# Substitutions in an antibody Fv directed at a helix-turn-helix protein

The target was a helix-turn-helix protein, or one domain of it, with the sequence: MTSKELIKTLMTEHDITNAEMAKTLGITQAALWDRLNPKKSDNTTVAKLGDMLSVMGYKIMVVPDETPIPEGGYEVGQTDMVG

The starting antibody Fv was: VH: EVQLVESGGGLVQPGGSLRLSCAASGFTFSNSDMNWVRQAPGKGLEWVGEIFSKKDSYTTHYAESVKGRFTISRDDSKNSLYLQMNSLKTEDTAVYYCARLGPADSEYDDEDANLSPWGQGTTVTVSS VL: DIVMTQTPLSLSVTPGQPASISCKSSQSVELAPGLAYLNWVLQKPGQSPQRLIYEGSDRDSGVPDRFSGSGSGTDFTLKISRVEAEDVGVYYCMQGYSDDTFGQGTKLEIK

Here is the predicted structure of the unmutated complex.
């Protein structure tokens, strides 16, 4: 799951609009629009991802690879590394 | 004052080439994704293509009707957008606008980031 | 490509009466709640296009509040609560979710 896909999923589940997210983050709606643009590469920084997730009550954790995903948790950024 | 000014239009024969320019001022061009849009006489608006800003590696996209014949480029040091048109057809006859259709990547300047300027257009006529 | 279909293609309206323009997309142009890559653009006679509405419902600066945009997913509507003479022109919806495309345009005239 990419960072953009995760943010889209969580905003939909929590009924959080682009305007509400941007206001809480203290950024322009245009900047948030650009971060979420499906035509662009998923190159969101860890800091920016963490800020958006915290608006929805989520945090980023770094764990050993064998650690099971907790209930209600998500795994990010590894969809194309299998090989 | 926010402006986009197109130039380079003219009369050209089918199979010919033409290069359009667009000069930008009054907004942050280098952070902007830029577009070409055309309007044939008496017809609606048709998107031609886009070029992203440097942040997105200047990636380009084109309408299927012009792909392989048209090339969009930009020079951020000159605040300029270009459209190279090759293998022109009579159906390419139109007024060509440069425009910012989407917002710019400006986290803290909402006024600049939300601008959607259009130029006055430059006319291209492809005729025998 | 996402096809944008506008209805009606032409409107003739008595001044002071409302107008409504529908825009339907062949696929959803909404990425997230309140993030619709859908704009409304007006081209007045003899002028360049200008944006009126962005993100489906947000008015640009200087656009009168008699203009309102609504809708989600694939179905969007532009409403003018009371048409004035200065509102004449061609209205286009435009999506930016995938390679930008415009609707056919709706010509608004005063009856």
């Amino acid at each position: 799951m990419t960072s953009k896909e995760l943010i889209k999923t969580l905003m939909t589940e929590h009924d959080i609009t682009n305007a509400e997210m941007a206001k809480t983050l203290g950024i322009t709606q245009a900047a948030l629009w650009d971060r979420l643009n499906p035509k662009k590469s998923d190159n969101t920084t860890v800091a920016k991802l963490g800020d958006m997730l915290s608006v929805m009550g989520y945090k980023i954790m770094v764990v050993p690879d064998e650690t099971p995903i907790p209930e209600g948790g998500y795994e990010v950024g590894q969809t194309d590394m299998v090989g | 004052e926010v402006q986009l000014v197109e130039s380079g239009g003219g009369l050209v024969q089918p199979g010919g080439s033409l290069r359009l320019s667009c000069a930008a001022s009054g907004f942050t061009f280098s952070n902007s994704d830029m577009n070409w849009v055309r309007q044939a006489p008496g017809k609606g608006l048709e998107w031609v293509g886009e070029i992203f800003s440097k942040k997105d590696s200047y990636t380009t996209h084109y309408a299927e009707s012009v792909k392989g014949r048209f090339t969009i480029s930009r020079d951020d040091s000159k605040n300029s957008l270009y459209l190279q048109m090759n293998s022109l057809k009579t159906e390419d006859t139109a007024v060509y606008y440069c425009a910012r259709l989407g917002p710019a990547d400006s986290e803290y300047d909402d006024e600049d980031a939300n601008l959607s300027p259009w130029g006055q257009g430059t006319t291209v006529t492809v005729s025998s | 490509d996402i096809v944008m279909t506008q209805t009606p293609l032409s409107l003739s309206v008595t001044p002071g009466q409302p107008a409504s323009i529908s825009c339907k997309s062949s696929q959803s142009v909404e990425l997230a709640p309140g993030l619709a890559y859908l704009n409304w653009v007006l081209q007045k006679p003899g002028q360049s296009p200008q944006r009126l509405i962005y993100e489906g419902s947000d008015r640009d600066s200087g656009v009168p509040d008699r203009f309102s945009g609504s809708g989600s997913g694939t179905d969007f509507t532009l409403k003018i609560s009371r048409v004035e003479a200065e509102d004449v022109g061609v209205y286009y919806c435009m999506q930016g979710y995938s390679d930008d495309t415009f609707g056919q345009g709706t010509k608004l005239e005063i009856k």

All structures and binding outcomes described here were predicted by a model, and experiments might show something different.

## CDR-H3 and CDR-L3 around Ala30 and Trp33

The first design carried H:A113G in CDR-H3 (H: and L: mark the binder's heavy and light chains, target residues have no prefix, and each chain is numbered sequentially). H:Ala113 had only grazed Thr28 and Ala30. The modelled interaction was essentially unchanged, and the starting Fv remained the parent sequence. Glycine kept a faint contact with Ala30, suggesting that the lost methyl group had contributed little.

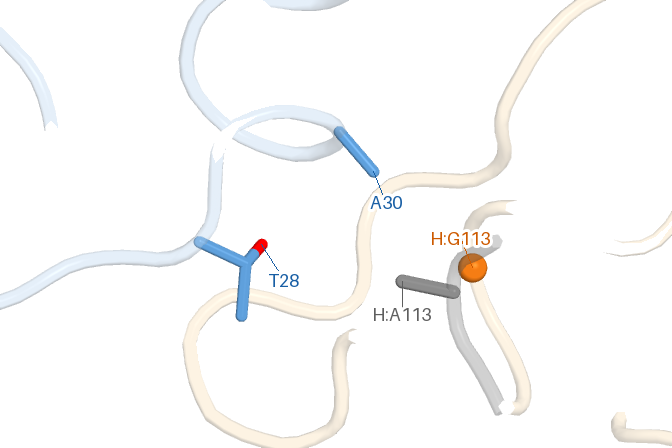
H:A113G is shown beside Thr28 and Ala30, with the old side chain in gray, the new one in orange and target residues in blue. In every panel, a dashed line is a polar contact in that particular model; the discussion ignores those that don't recur across predictions.

The next design paired substitutions in CDR-H3 and CDR-L3, H:P103L/L:G96L. H:Pro103 had rested against Ala30 and Trp33, whereas L:Gly96 had scarcely reached Lys39. This design was predicted to bind far better and became the parent sequence. H:Leu103 kept the proline's partners, and L:Leu96 also settled against Trp33. Elsewhere, H:Glu107 gained contact with Ile27, and the backbone of L:Ala36 formed a hydrogen bond to Trp33. Enclosing the large indole ring with nonpolar side chains probably helped, although this comparison could not divide the credit between the leucines.

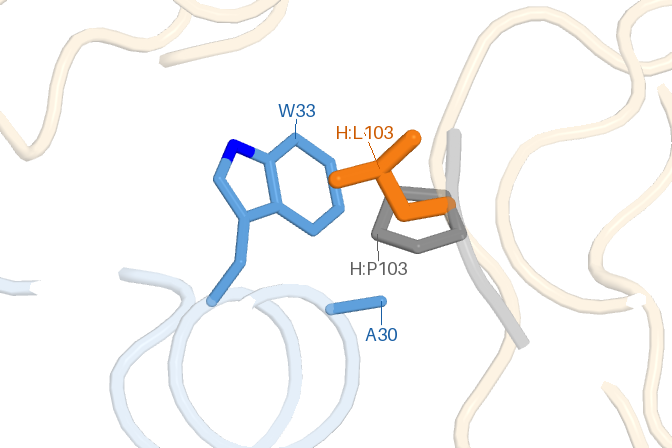
H:P103L is shown with target residues Ala30 and Trp33.

Further along CDR-H3, H:N114Y replaced an asparagine that had made only marginal contact with Ala30. The modelled interaction became stronger, and the substitution was carried forward. The tyrosine lay against Ala30 and hydrogen-bonded to the backbone of Gln29 and Ala30. Alanine's small side chain leaves room for a ring to approach the helix closely, so either the packing or the hydrogen bonds could have supplied the gain.

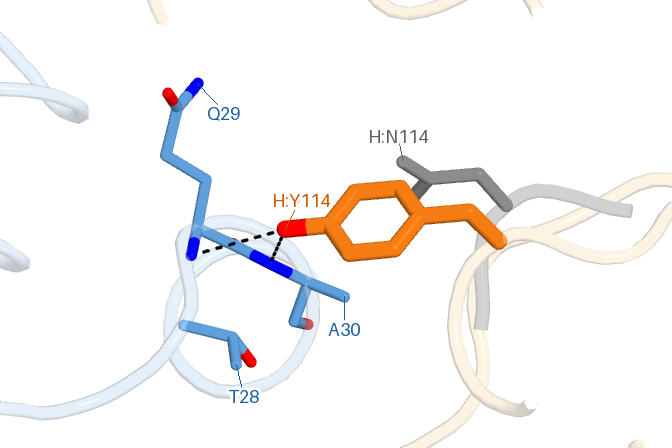
H:N114Y is shown with target residues Thr28, Gln29 and Ala30.

## CDR-L1 beside Lys4 and Lys8

In CDR-L1, L:L31Y exchanged a leucine that had leaned on Lys8. The resulting design was predicted to bind better and took over as the parent sequence. L:Tyr31 retained the Lys8 contact, reached Pro38 and formed a hydrogen bond to the backbone of Lys4, while L:Tyr37 gained one to the backbone of Leu36. The longer side chain, with its polar tip, appeared to bridge the target's N-terminal helix and the loop containing Pro38.

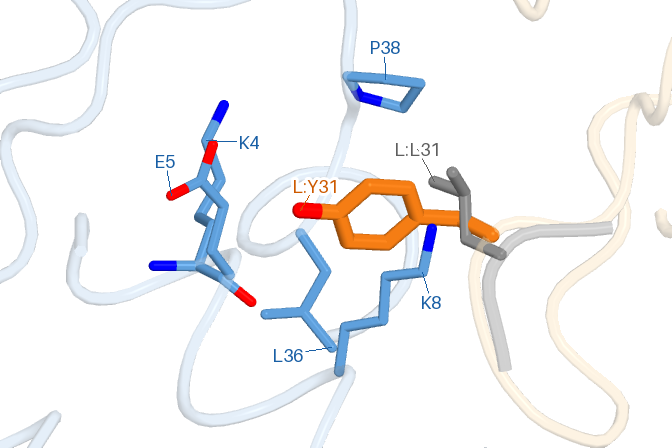
L:L31Y is shown among target residues Lys4, Glu5, Lys8, Leu36 and Pro38.

## CDR-H3 from Thr28 to Trp33

H:D110L placed a nonpolar residue in CDR-H3 where an aspartate had brushed Thr28. Predicted binding stayed about the same, and the substitution was not retained. The leucine made closer contact with Thr28, and H:Glu107 came to rest on Ala31. These additions brought no evident benefit, perhaps because a small, polar threonine offers little hydrophobic surface to bury.

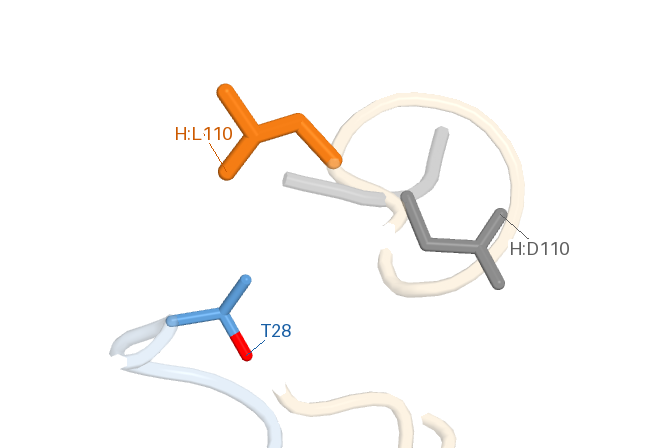
H:D110L is shown next to target residue Thr28.

H:L103P restored the original proline in place of the leucine lying against Ala30 and Trp33, with L:Leu96 still present. The modelled interaction weakened, so the parent sequence kept H:Leu103. Proline touched the same target residues, but H:Tyr114 lost both a contact it had acquired with Thr28 and its hydrogen bond to the Gln29 backbone. The bond from L:Ala36 to Trp33 also disappeared. The leucine therefore contributed in its own right, possibly by letting its neighbours sit more favorably than the rigid proline allowed.

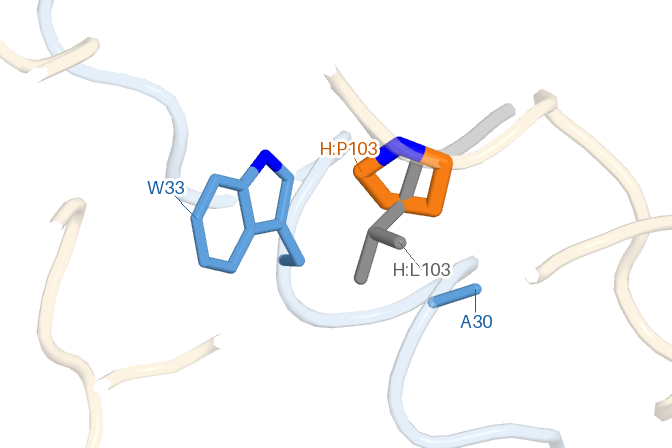
H:L103P is shown with target residues Ala30 and Trp33.

## CDR-L1 along the N-terminal helix

L:P33Q altered a CDR-L1 proline that had nestled among Met11, Thr12, Ile16 and Thr17, with a main-chain hydrogen bond to the backbone of Asn18. This design was predicted to bind worse and was set aside. Glutamine preserved the hydrogen bond but packed only against Thr17, and H:Tyr114 lost contact with Thr28. The compact proline ring probably fitted this partly hydrophobic patch better than a flexible amide did, and it may also have steadied the loop.

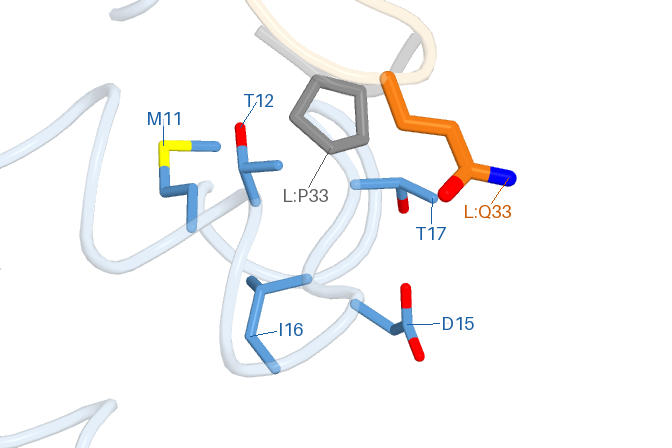
L:P33Q is shown with target residues Met11, Thr12, Asp15, Ile16 and Thr17.

L:Y31E introduced a negative charge in place of the tyrosine that had touched Lys8 and Pro38 and bonded to the Lys4 backbone. The modelled interaction held about level, and tyrosine stayed in the parent sequence. Glutamate gave up the bond to Lys4 but kept both packing contacts and formed a salt bridge with Lys8. One polar interaction seemed to compensate for the other, implying that an aromatic ring was not essential here.

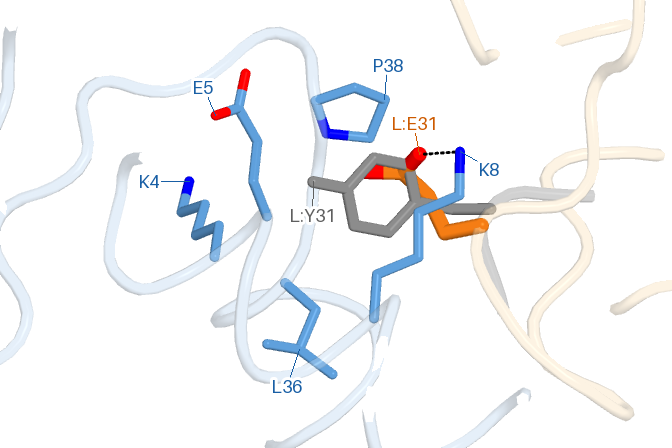
L:Y31E is shown among target residues Lys4, Glu5, Lys8, Leu36 and Pro38.

## CDR-H1 at Asp34 and Lys40

In CDR-H1, H:D33Y removed an aspartate that had formed a salt bridge with Lys40 while lying close to the like-charged Asp34. The modelled interaction became much weaker, and the design was discarded. Tyrosine lay against Lys40 without pairing with its charge, and the hydrogen bonds from L:Ala36 to Trp33 and from L:Glu55 to Gln29 were lost. The salt bridge was probably worth more than any relief from repulsion by Asp34, and the light-chain losses suggested that the bulky ring had also disturbed the wider fit.

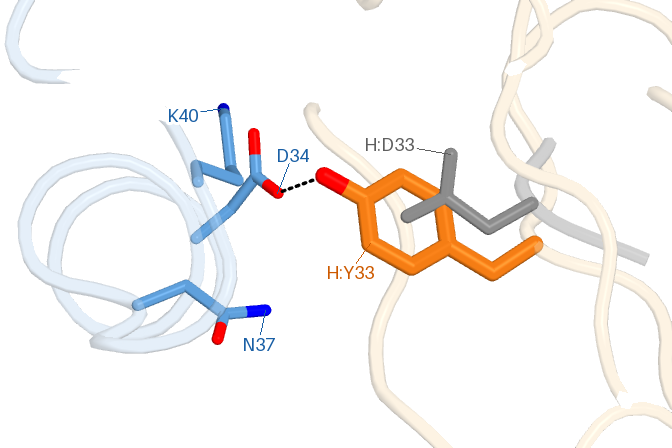
H:D33Y is shown with target residues Asp34, Asn37 and Lys40.

## CDR-H3 from Gly26 to Asp34

H:Y114F deleted the hydroxyl of the tyrosine that had covered Thr28 and Ala30 and hydrogen-bonded to the backbone of Gln29 and Ala30. The design was predicted to bind about as well as the parent sequence, which was retained. Phenylalanine kept the packing without the hydrogen bonds, and H:Glu107 gained contact with Ala31. The earlier advantage over asparagine thus appeared to come mainly from the ring.

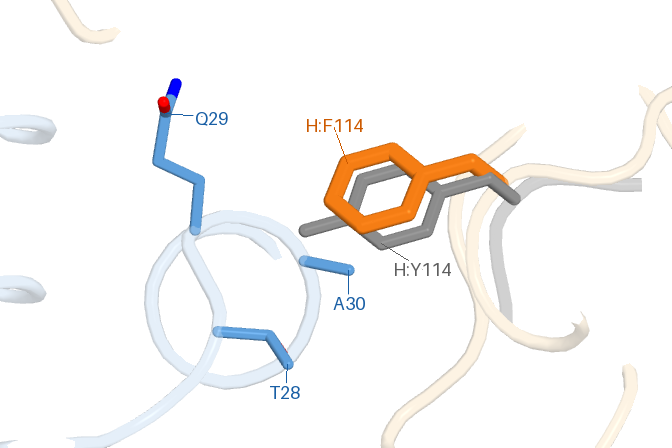
H:Y114F is shown with target residues Thr28, Gln29 and Ala30.

H:Y108T shortened a CDR-H3 side chain that had only skimmed Gly26 and Thr28. No appreciable change in predicted binding followed, and the parent sequence stood. Threonine remained in slight contact with Thr28, consistent with a peripheral position. H:Tyr114 lost its packing against Thr28 here too, so that loss alone was unlikely to explain the weaker predictions for earlier designs.

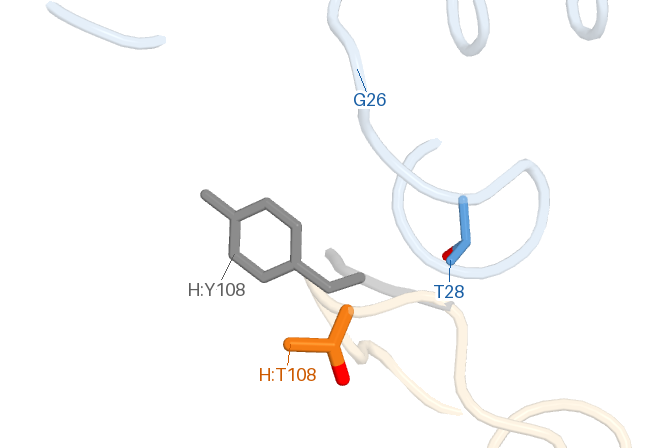
H:Y108T is shown near target residues Gly26 and Thr28.

In the same loop, H:D105L replaced an aspartate that had sat against Ala31 and Asp34, close to the latter's negative charge. The design was predicted to bind worse and was not carried forward. Leucine hardly reached Asp34 and no longer packed against Ala31. The contact of H:Tyr114 with Thr28 and the bond from L:Ala36 to Trp33 were also lost. The short, polar aspartate may have supported a loop conformation whose fit outweighed the nearby repulsion.

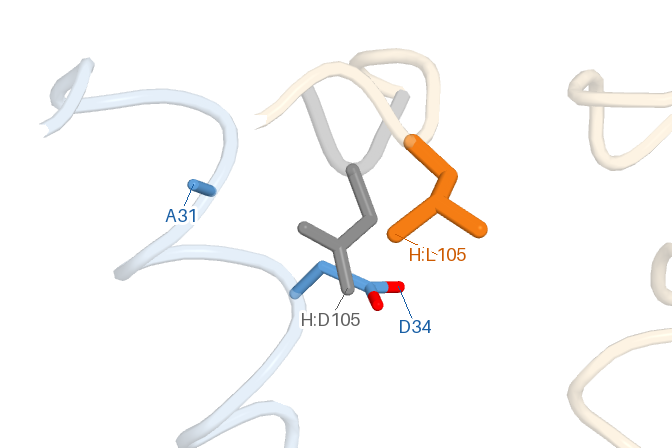
H:D105L is shown with target residues Ala31 and Asp34.

H:Y108M put a flexible methionine in place of the tyrosine at the fringe of Gly26 and Thr28. The modelled interaction was neither clearly stronger nor weaker, leaving the parent sequence as it was. Methionine made no persistent contact with the target. Together with the threonine result, this suggested that the side chain at this position mattered little to the interface.

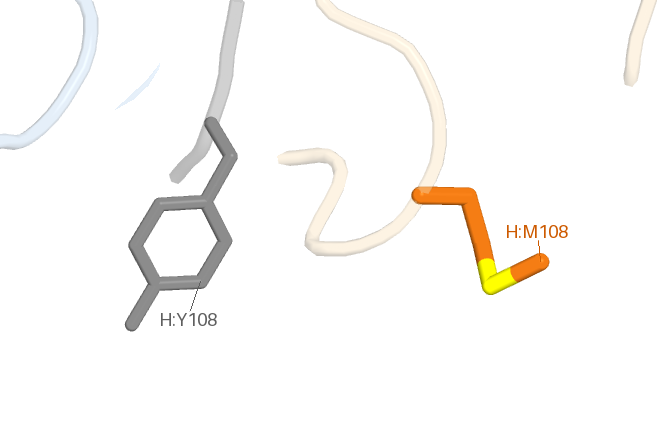
H:Y108M is shown with the old binder superimposed on the new pose and no target residue near enough to be drawn.

## CDR-L1 between Lys8 and Pro38

L:Y31K placed a positive charge where tyrosine had spanned Lys8 and Pro38 and bonded to the Lys4 backbone. This design was predicted to bind far worse, and tyrosine was kept. Of those contacts, the lysine retained only the one with Lys8. In addition, H:Tyr114 parted from Thr28, and L:Glu55 lost its hydrogen bond to Gln29. Repulsion from Lys4 and Lys8 was a likely cause, given that glutamate had been tolerated. The favored residues here, tyrosine and glutamate, both reached Pro38 and made a polar bond to the N-terminal helix, whereas leucine and lysine did neither.

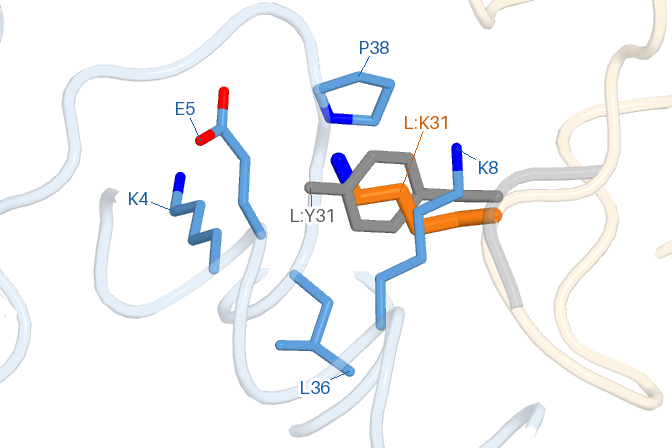
L:Y31K is shown among target residues Lys4, Glu5, Lys8, Leu36 and Pro38.

## CDR-H3 beside Thr28

H:D109N neutralized a CDR-H3 aspartate that had been in glancing contact with Thr28. Predicted binding was much as before, and the substitution was not adopted. Asparagine touched Thr28 just as lightly, while H:Glu107 gained contact with Ala31. The charge at this position appeared dispensable, probably because it had no partner on the target.

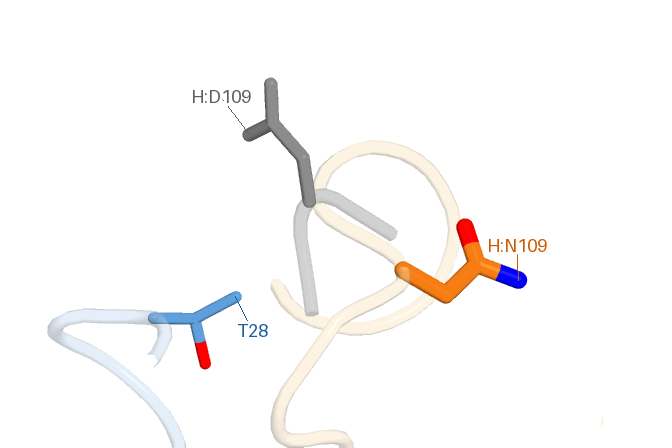
H:D109N is shown next to target residue Thr28.

## The interface as a whole

The best design overall carried H:P103L/H:N114Y/L:L31Y/L:G96L. It was predicted to bind far better than the starting Fv, and its interface was modelled with confidence.

Its sequence was: VH: EVQLVESGGGLVQPGGSLRLSCAASGFTFSNSDMNWVRQAPGKGLEWVGEIFSKKDSYTTHYAESVKGRFTISRDDSKNSLYLQMNSLKTEDTAVYYCARLGLADSEYDDEDAYLSPWGQGTTVTVSS VL: DIVMTQTPLSLSVTPGQPASISCKSSQSVEYAPGLAYLNWVLQKPGQSPQRLIYEGSDRDSGVPDRFSGSGSGTDFTLKISRVEAEDVGVYYCMQLYSDDTFGQGTKLEIK

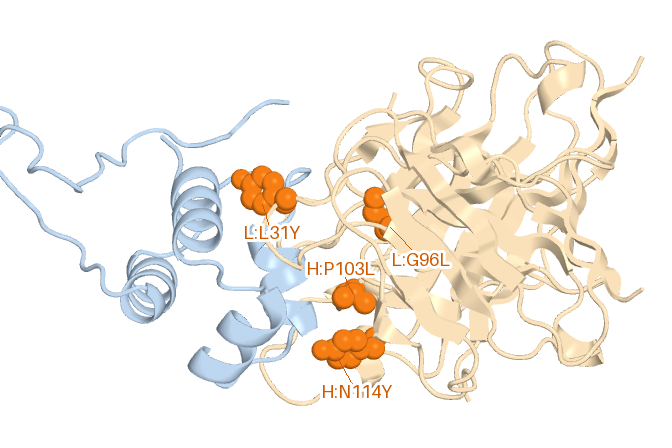
The whole final complex is shown with the target in pale blue, the binder in pale orange and the side chains that differ from the start as orange spheres.

The predictions favored nonpolar packing around Ala30 and Trp33, with leucine at H:103 and an aromatic ring, either tyrosine or phenylalanine, at H:114. L:Leu96 joined this cluster, although its contribution was never isolated. Along the N-terminal helix, they favored proline at L:33 and, at L:31, a tyrosine or glutamate able to reach Pro38 while making a polar contact with Lys4 or Lys8.

Aspartate was preferred at H:33, where it paired with Lys40, and at H:105, even though both lay near Asp34. Further salt bridges linked H:Glu50 and L:Asp100 to Lys39, H:Asp56 to Lys40, H:Lys55 to Asp34 and H:Glu107 to Arg35, while L:Leu35, L:Tyr37 and L:Glu55 helped surround Trp33. These residues were never varied, so their importance could only be inferred from their contacts.

The substitutions tried at H:108, H:109, H:110 and H:113 made little difference to predicted binding. Those to avoid, according to the predictions, were a positive charge at L:31, glutamine at L:33, a return to proline at H:103, and the exchange of H:Asp33 or H:Asp105 for a bulkier, uncharged side chain.